# A helical minibinder on the surface of Gar1

The binder covers a patch of archaeal Gar1, a protein of the H/ACA RNA-protein complex. Most of this surface consists of strands, which present hydrophobic side chains, several lysines and exposed backbone groups. Loops and a helical segment form its rim.

Target sequence: MIFGEKLRLLGRVKNVSHEGKLIVKADFAPAENALVVDGRKRKIGKVIKIFGPVRAPYVAIRPMRGQRALTIIGQELYIPPEGEHGKAKRRDGADRKMSRMQ

Starting binder, 91 residues: SNPMEDRRKRRELKKIFKEARKVQRKIARVTKGKELTPERREILRAVKNYIEMGKDIEDMARQGNLDAALEMARFNLEEFKYYLEELKKLN

Structure prediction before any mutation:
Amino acid sequence: MIFGEKLRLLGRVKNVSHEGKLIVKADFAPAENALVVDGRKRKIGKVIKIFGPVRAPYVAIRPMRGQRALTIIGQELYIPPEGEHGKAKRRDGADRKMSRMQ
Amino acid sequence: SNPMEDRRKRRELKKIFKEARKVQRKIARVTKGKELTPERREILRAVKNYIEMGKDIEDMARQGNLDAALEMARFNLEEFKYYLEELKKLN
Repeated sequence: MIFGEKLRLLGRVKNVSHEGKLIVKADFAPAENALVVDGRKRKIGKVIKIFGPVRAPYVAIRPMRGQRALTIIGQELYIPPEGEHGKAKRRDGADRKMSRMQ
Repeated sequence: SNPMEDRRKRRELKKIFKEARKVQRKIARVTKGKELTPERREILRAVKNYIEMGKDIEDMARQGNLDAALEMARFNLEEFKYYLEELKKLN
């Protein structure tokens, strides 16, 4: 049983750049530095760059430490409610931002 | 917006696309006849996906999003160049 907010589908991973960034063709423009998770709410990385129009951007994500196997290509990634307000995220305010998303 | 600057940006974008197509042709050439190992398959899948991104870059330019189109086009070109060199190392 999970108490939690709904995840917003960002899009599928199209590529992994040679520097290890995940490139997602997204359905909306997320906030800079937004947290990105998979469908099981496991942390994947953070948004570092957004290219193109707000309704159909490409989004570059810096993955968290660990391997970014090419098997992640095609995987759906999500923005959790707490990640929608990730601009200028501070550690001392993170929990309040997450609860605000309800 | 500045029509002269827009014309300059569109010219630069065309140059980048032209160079990207040259690199794509080299990728095809160095891959022809080679065994499709897991390493080559992964690289070629990434290359194919960057080629498809090029269609969206063209759409951005048609919509007047020239700075975004240039940024994405330069990013893609660097990926093509990188993967060309990786494929050469595998040969």

Every structure and outcome described here is computed, and none rests on a binding measurement.

The binder meets Gar1 through its second and third helices. Each step applies a few swaps to the running best and is compared with it. Since the swaps arrive together, the contribution of any one is an inference.

## The strand face and its edges

Step 1, Glu71Ile/Phe75Tyr, is a predicted loss. In the starting binder's third helix, Glu71 forms a salt bridge with Gar1's Lys49, and Phe75 rests on the target's Ser17 and Ile23. The variant cannot be placed reliably. Isoleucine removes the charge and tyrosine brings a hydroxyl to a partly hydrophobic site, so either could be responsible.

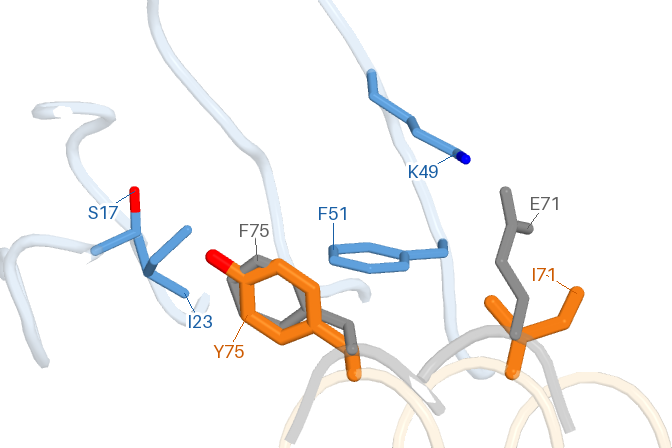
Phe75Tyr and Glu71Ile near Gar1's Ser17, Ile23, Lys49 and Phe51, with old side chains gray, new ones orange and target residues blue. Dashes in these pictures mark polar contacts in a single prediction; the text follows the consensus of the predictions, so the two can differ.

Step 2, Tyr50Arg/Glu71Asp, is strongly disfavored by the calculation, and the binding geometry becomes uncertain. Tyr50, on the binder's second helix, offers the target's Asn15 a flat ring, which a flexible cation may replace poorly. Aspartate keeps the charge at 71 but may be too short to reach Gar1's Lys49.

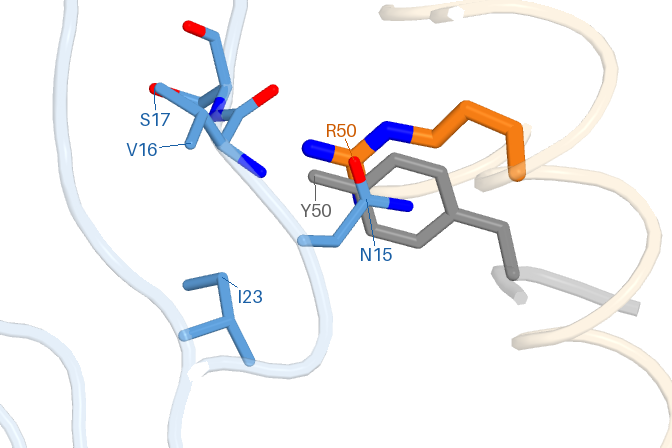
Tyr50Arg beside the target's Asn15, Val16, Ser17 and Ile23.

With Glu42Trp/Glu79Ala/Tyr83Phe in step 3, the modelled interface deteriorates sharply, and no dependable arrangement emerges. The original Glu42 touches Gar1's Leu70, Glu79 hydrogen-bonds to the side chain and backbone of its His18, and Tyr83 bonds to the backbone of its Val16. Alanine and phenylalanine lack those bonding groups, a plausible cost whatever the bulky tryptophan does.

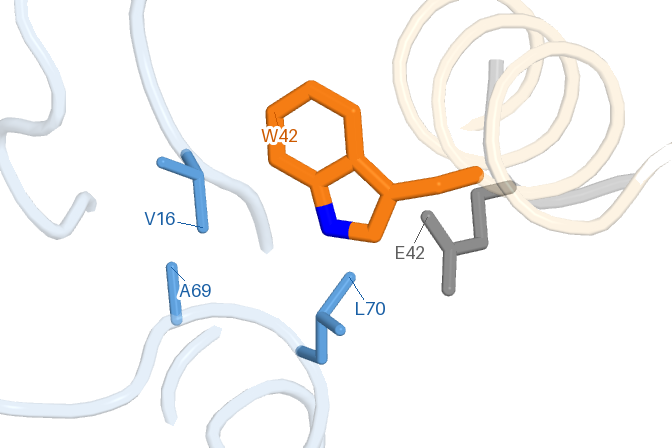
Glu42Trp near the target's Val16, Ala69 and Leu70.

## The rim at Gar1's Pro53, His18 and Leu70

Step 4, Asn65Met/Tyr82Phe, brings a predicted gain and becomes the running best. Asn65, in a binder loop, only grazes the target's Pro53, whereas methionine lies against it, a natural nonpolar pairing. Phe82 keeps the contact with Gar1's His18 without needing a hydroxyl. A salt bridge also appears between the binder's Glu52 and the target's Lys14.

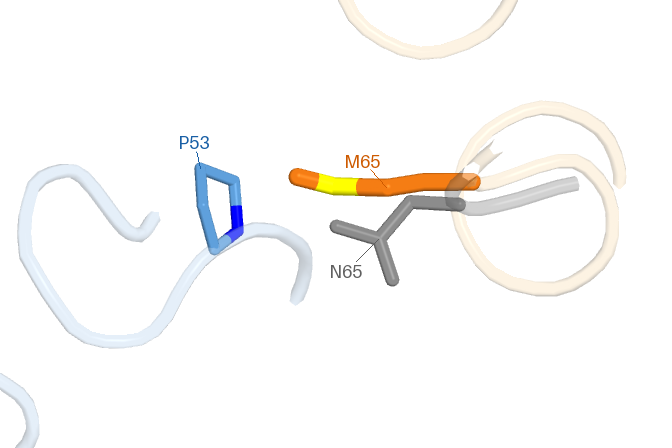
Asn65Met next to the target's Pro53.

Step 5, Glu42Lys/Ile43Val, leaves the score essentially unchanged and is not retained. Glu42 leans on Gar1's Leu70 and Ile43 brushes it, while neither replacement holds a lasting contact. These particular contacts apparently contribute little.

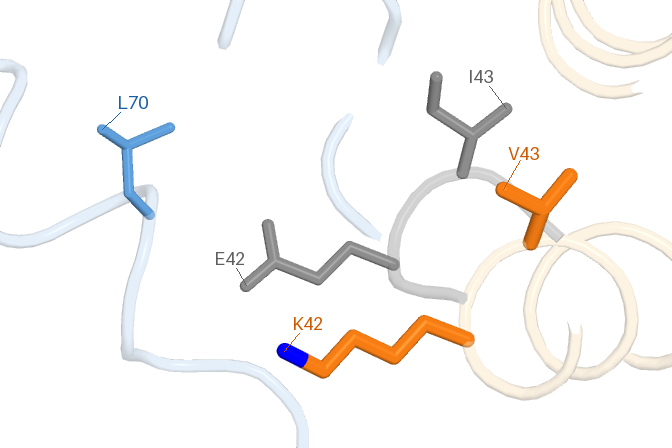
Glu42Lys and Ile43Val beside the target's Leu70.

The step 6 design, Met60Gln/Ala68Gln, is inferior by the score. Gln60 covers the target's Gly52 and Pro53 as methionine does, and position 68 still only skims Gly52. Farther off, the binder's Glu42 leaves Gar1's Leu70. The contacts explain little, though a polar amide may suit the proline ring less well than methionine does.

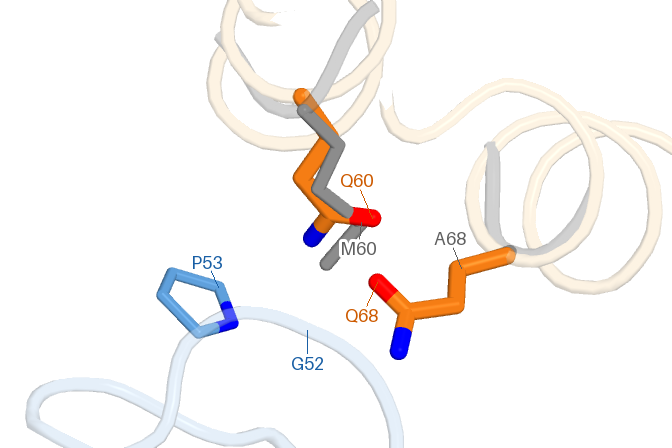
Met60Gln and Ala68Gln near the target's Gly52 and Pro53, with the old binder laid onto the new pose.

## Around Gar1's Asn15 and Tyr58

In step 7 the calculation disfavors Tyr50His/Met72Ile. In the running best, Tyr50 lies on the target's Asn15 and hydrogen-bonds to the backbone of its Ser17. Histidine bonds to Asn15 instead, perhaps because it cannot reach as far. Ile72 keeps methionine's contacts with Gar1's Phe51 and Tyr58. Some packing is added elsewhere, but the salt bridge to the target's Lys14 is lost.

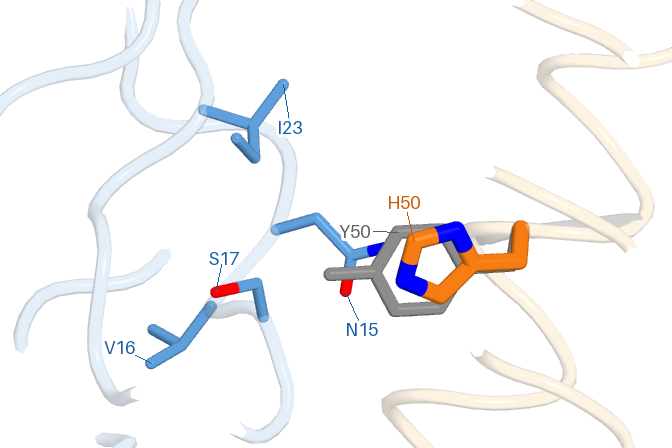
Tyr50His with the target's Asn15, Val16, Ser17 and Ile23.

Asp56Trp/Glu79Ala/Tyr83Gln, step 8, gives a large predicted loss, with no trustworthy placement of the binder. Asp56, on the second helix, pairs with Gar1's Lys25 and hydrogen-bonds to its Tyr58. Tryptophan offers bulk without the charge, and the other swaps alter the partners of the target's His18 and Val16, so several polar anchors are probably disturbed at once.

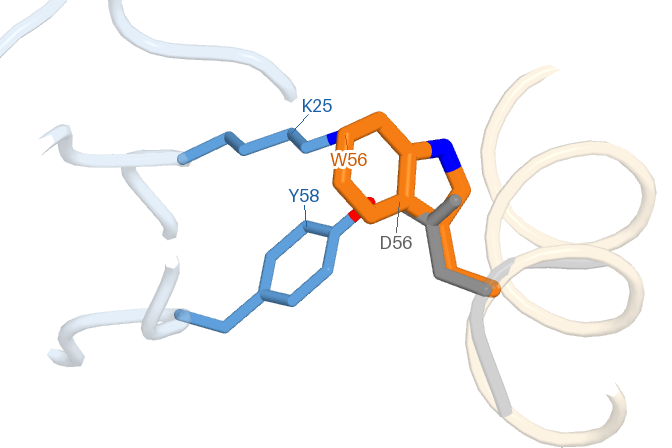
Asp56Trp near the target's Lys25 and Tyr58, with the variant laid onto the earlier design's pose.

The modelled interface deteriorates in step 9, Tyr50Gln/Glu52Asp/Glu71Gln, and the binder shifts position. Gln50 hydrogen-bonds to Gar1's Asn15 but gives up the ring's packing and backbone bond. The shorter Asp52 no longer forms a salt bridge with the target's Lys14, and neutral Gln71 loses its Lys49 while still touching its Phe51. Reach and charge both seem to matter beside these lysines.

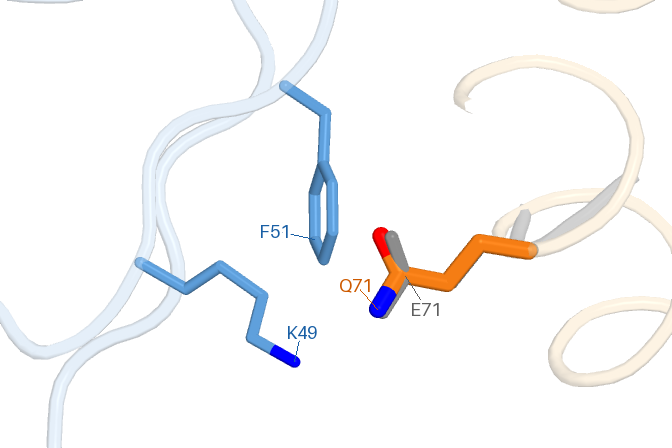
Glu71Gln by the target's Lys49 and Phe51, with the old binder laid onto the new pose.

Step 10, Glu42Gln/Ala46Leu/Asp56Leu, is far inferior by the score. Gln42 stays on the target's Leu70. Leu46 keeps alanine's backbone bond to Gar1's Asn15 and adds packing against its Asn15, Val16 and Leu70. Leu56 still touches the target's Tyr58 but cannot hydrogen-bond to it or pair with its Lys25, and the bridge to its Lys14 also goes. The added nonpolar contact does not appear to repay these losses.

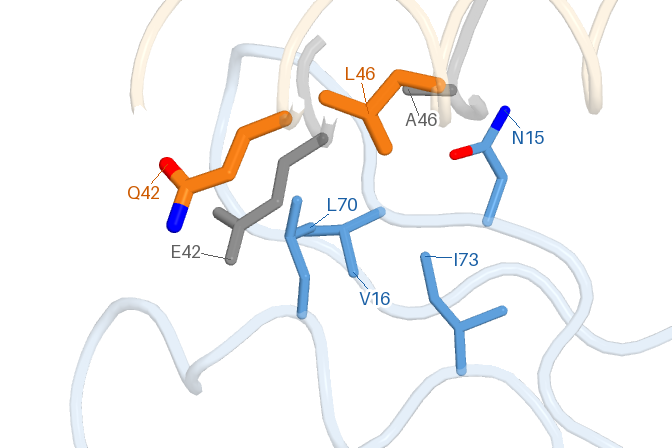
Ala46Leu and Glu42Gln among the target's Asn15, Val16, Leu70 and Ile73.

## Backbone sites along Gar1's loops and strands

Step 11, Glu42Leu/Ala68Arg/Glu79Asn, is strongly favored by the calculation and becomes the running best. Leu42 contacts Gar1's Thr71 as well as its Leu70, giving that helical patch a nonpolar partner. Arg68 hydrogen-bonds to the backbone of the target's Gly52, which alanine only skims. Asn79 preserves the bonds to Gar1's His18 with a shorter, neutral side chain.

Elsewhere, the binder's Arg45 gains a bond to the backbone of the target's Ile73. The prediction improves even though binder residues Ala46, Glu52 and Met65 lose their contacts with Gar1's Asn15, Lys14 and Pro53, respectively. No swap can be credited alone.

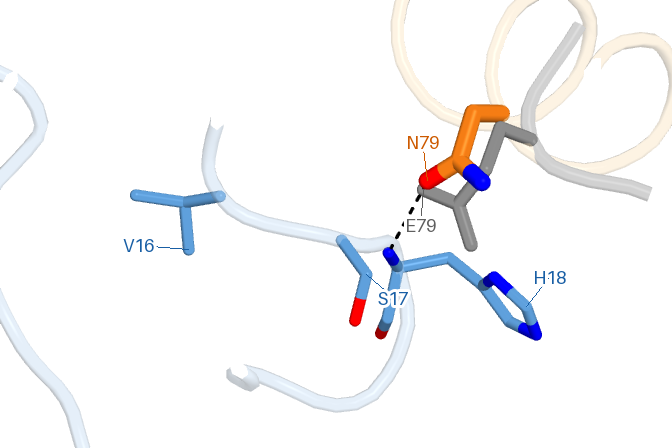
Glu79Asn beside the target's Val16, Ser17 and His18.

A large predicted loss follows Asn49Tyr/Asn79Pro in step 12. Tyr49, on the second helix, spreads over the target's Lys14, Asn15 and Tyr58 but forfeits asparagine's bond to the Lys14 backbone. Pro79 touches Gar1's His18 without bonding and may distort the third helix. The binder's Arg45 also lets go of the target's Ile73. Again, wider packing seems a poor trade for hydrogen bonds.

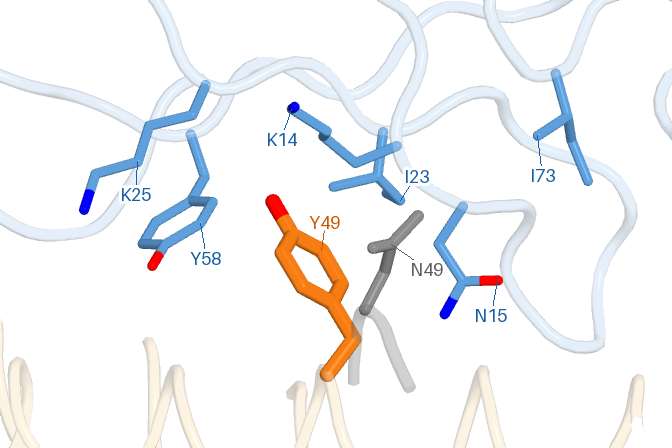
Asn49Tyr amid the target's Lys14, Asn15, Ile23, Lys25, Tyr58 and Ile73.

Under Asp56Pro/Tyr83Leu, step 13, the modelled interface deteriorates greatly. Pro56 keeps only the contact with Gar1's Pro53, abandoning its Lys25 and Tyr58, and proline is awkward within a helix. Leu83 holds neither tyrosine's bond to the target's Val16 backbone nor its contact with Leu70. The binder's Arg45 loses its backbone bond too, suggesting that the disturbance spreads.

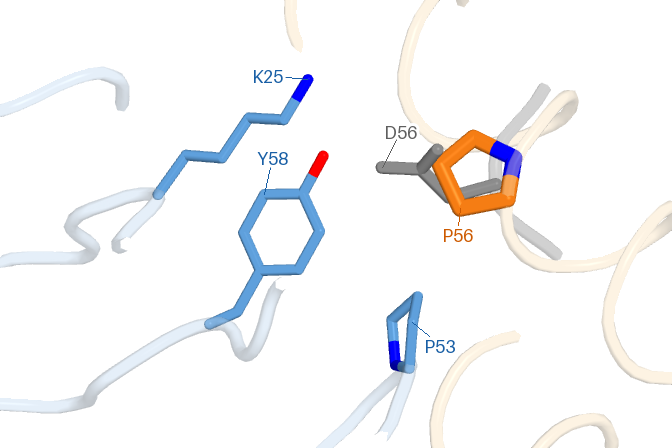
Asp56Pro with the target's Lys25, Pro53 and Tyr58.

## The third helix and its neighbors

Step 14, Glu19Arg/Glu78Lys, is superior by the score and is carried forward. Glu78 scarcely meets Gar1's His18, while lysine rests against it, plausibly through its long aliphatic stem. Binder position 19, in the first helix, has no persistent target contact before or after. Any effect there would be indirect, perhaps through overall charge.

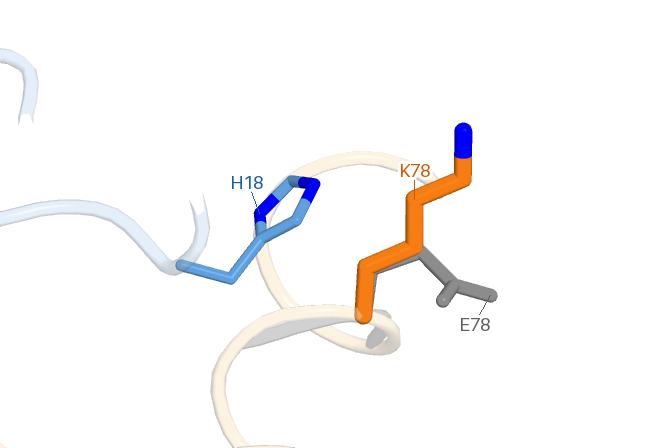
Glu78Lys next to the target's His18.

The calculation heavily disfavors step 15, Met53Trp/Asn79Gln, and finds no convincing bound arrangement. The binder's Met53 lies on Gar1's Tyr58, where a rigid indole may not fit. Glutamine keeps the amide that bonds to the target's His18 but extends it. Since the equally long glutamate makes those bonds in the starting design, crowding at 53 is the more tempting explanation, though unproven.

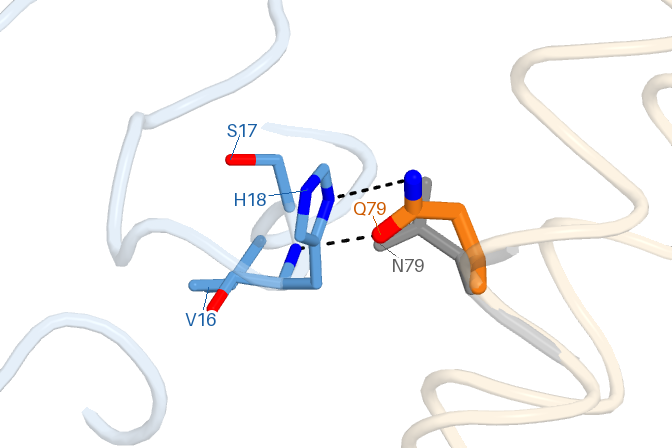
Asn79Gln near the target's Val16, Ser17 and His18.

Step 16, Glu71Pro/Phe75His, yields a predicted loss. Proline gives up the salt bridge to Gar1's Lys49. Phe75 covers the target's Ser17, Ile23 and Phe51, whereas the smaller, more polar histidine just grazes Ser17, probably leaving the hydrophobic patch poorly covered. The binder's Tyr50 also loses a backbone bond, in this model to the target's Val16.

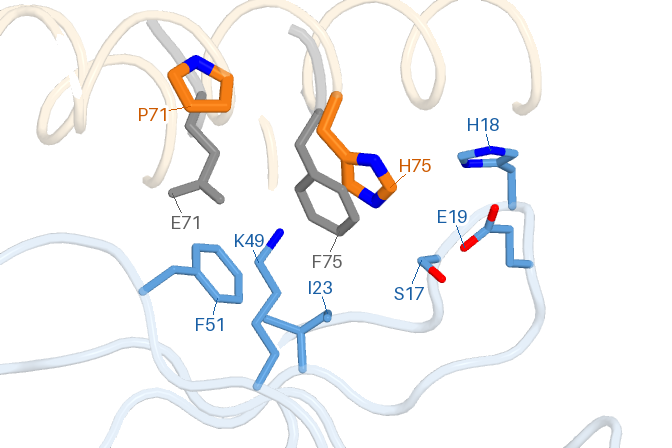
Phe75His and Glu71Pro with the target's Ser17, His18, Glu19, Ile23, Lys49 and Phe51.

Ala46Gly/Lys78Leu, in step 17, is much inferior by the score. Leu78 touches Gar1's His18 as lysine does. Gly46 lacks the backbone bond to the target's Asn15 that alanine shows again in the running best. Nearby, the binder's Leu42 trades Gar1's Thr71 for Ile73, and Arg45 detaches from Ile73. Glycine's flexibility may loosen this end of the second helix.

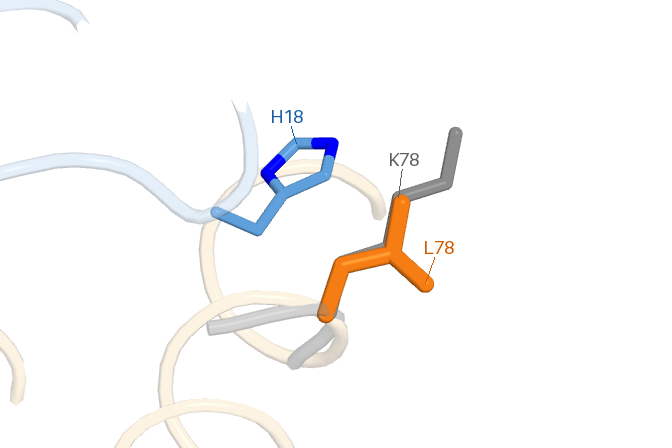
Lys78Leu beside the target's His18.

## What the Gar1 surface asks of a binder

The best design overall comes from step 14 and carries Glu19Arg/Glu42Leu/Asn65Met/Ala68Arg/Glu78Lys/Glu79Asn/Tyr82Phe. It is far superior to the start by the score, and its interface is modelled with confidence.

Final binder: SNPMEDRRKRRELKKIFKRARKVQRKIARVTKGKELTPERRLILRAVKNYIEMGKDIEDMARQGMLDRALEMARFNLKNFKFYLEELKKLN

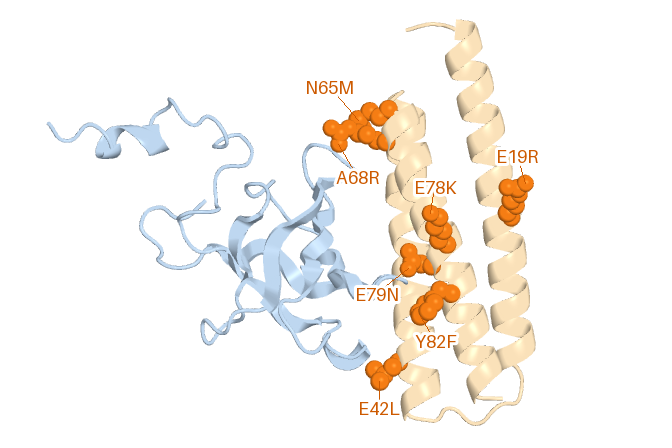
The whole final complex, with Gar1 pale blue, the binder pale orange and side chains that differ from the start as orange spheres.

The predictions favor a nonpolar center on the binder: Met53 and Met72 on Gar1's Tyr58, Phe75 over its Ile23 and Phe51, and Met60 on its Pro53. Around this center they favor acids with enough reach, with binder Asp56 facing target Lys25, Glu71 facing Lys49 and Glu52 facing Lys14, although that last bridge comes and goes.

They also favor hydrogen bonds to the target's exposed backbone. The binder's Asn49 serves Gar1's Lys14, Tyr50 and Tyr83 serve its Val16, Asn79 its His18, Arg68 its Gly52 and Arg45 its Ile73. Alanine suits binder position 46, close against the target's Asn15. At the rim, the favored design has Leu42 against Gar1's Leu70 and Thr71, with Lys78 and Phe82 against its His18.

The calculations argue against neutralizing or shortening the acids, replacing the tyrosines, making position 75 more polar, crowding the interface with tryptophan, or putting proline or glycine into the contact helices. Each of these is seen only alongside other swaps, but together they suggest that extra packing on this surface is not worth the loss of its polar anchors.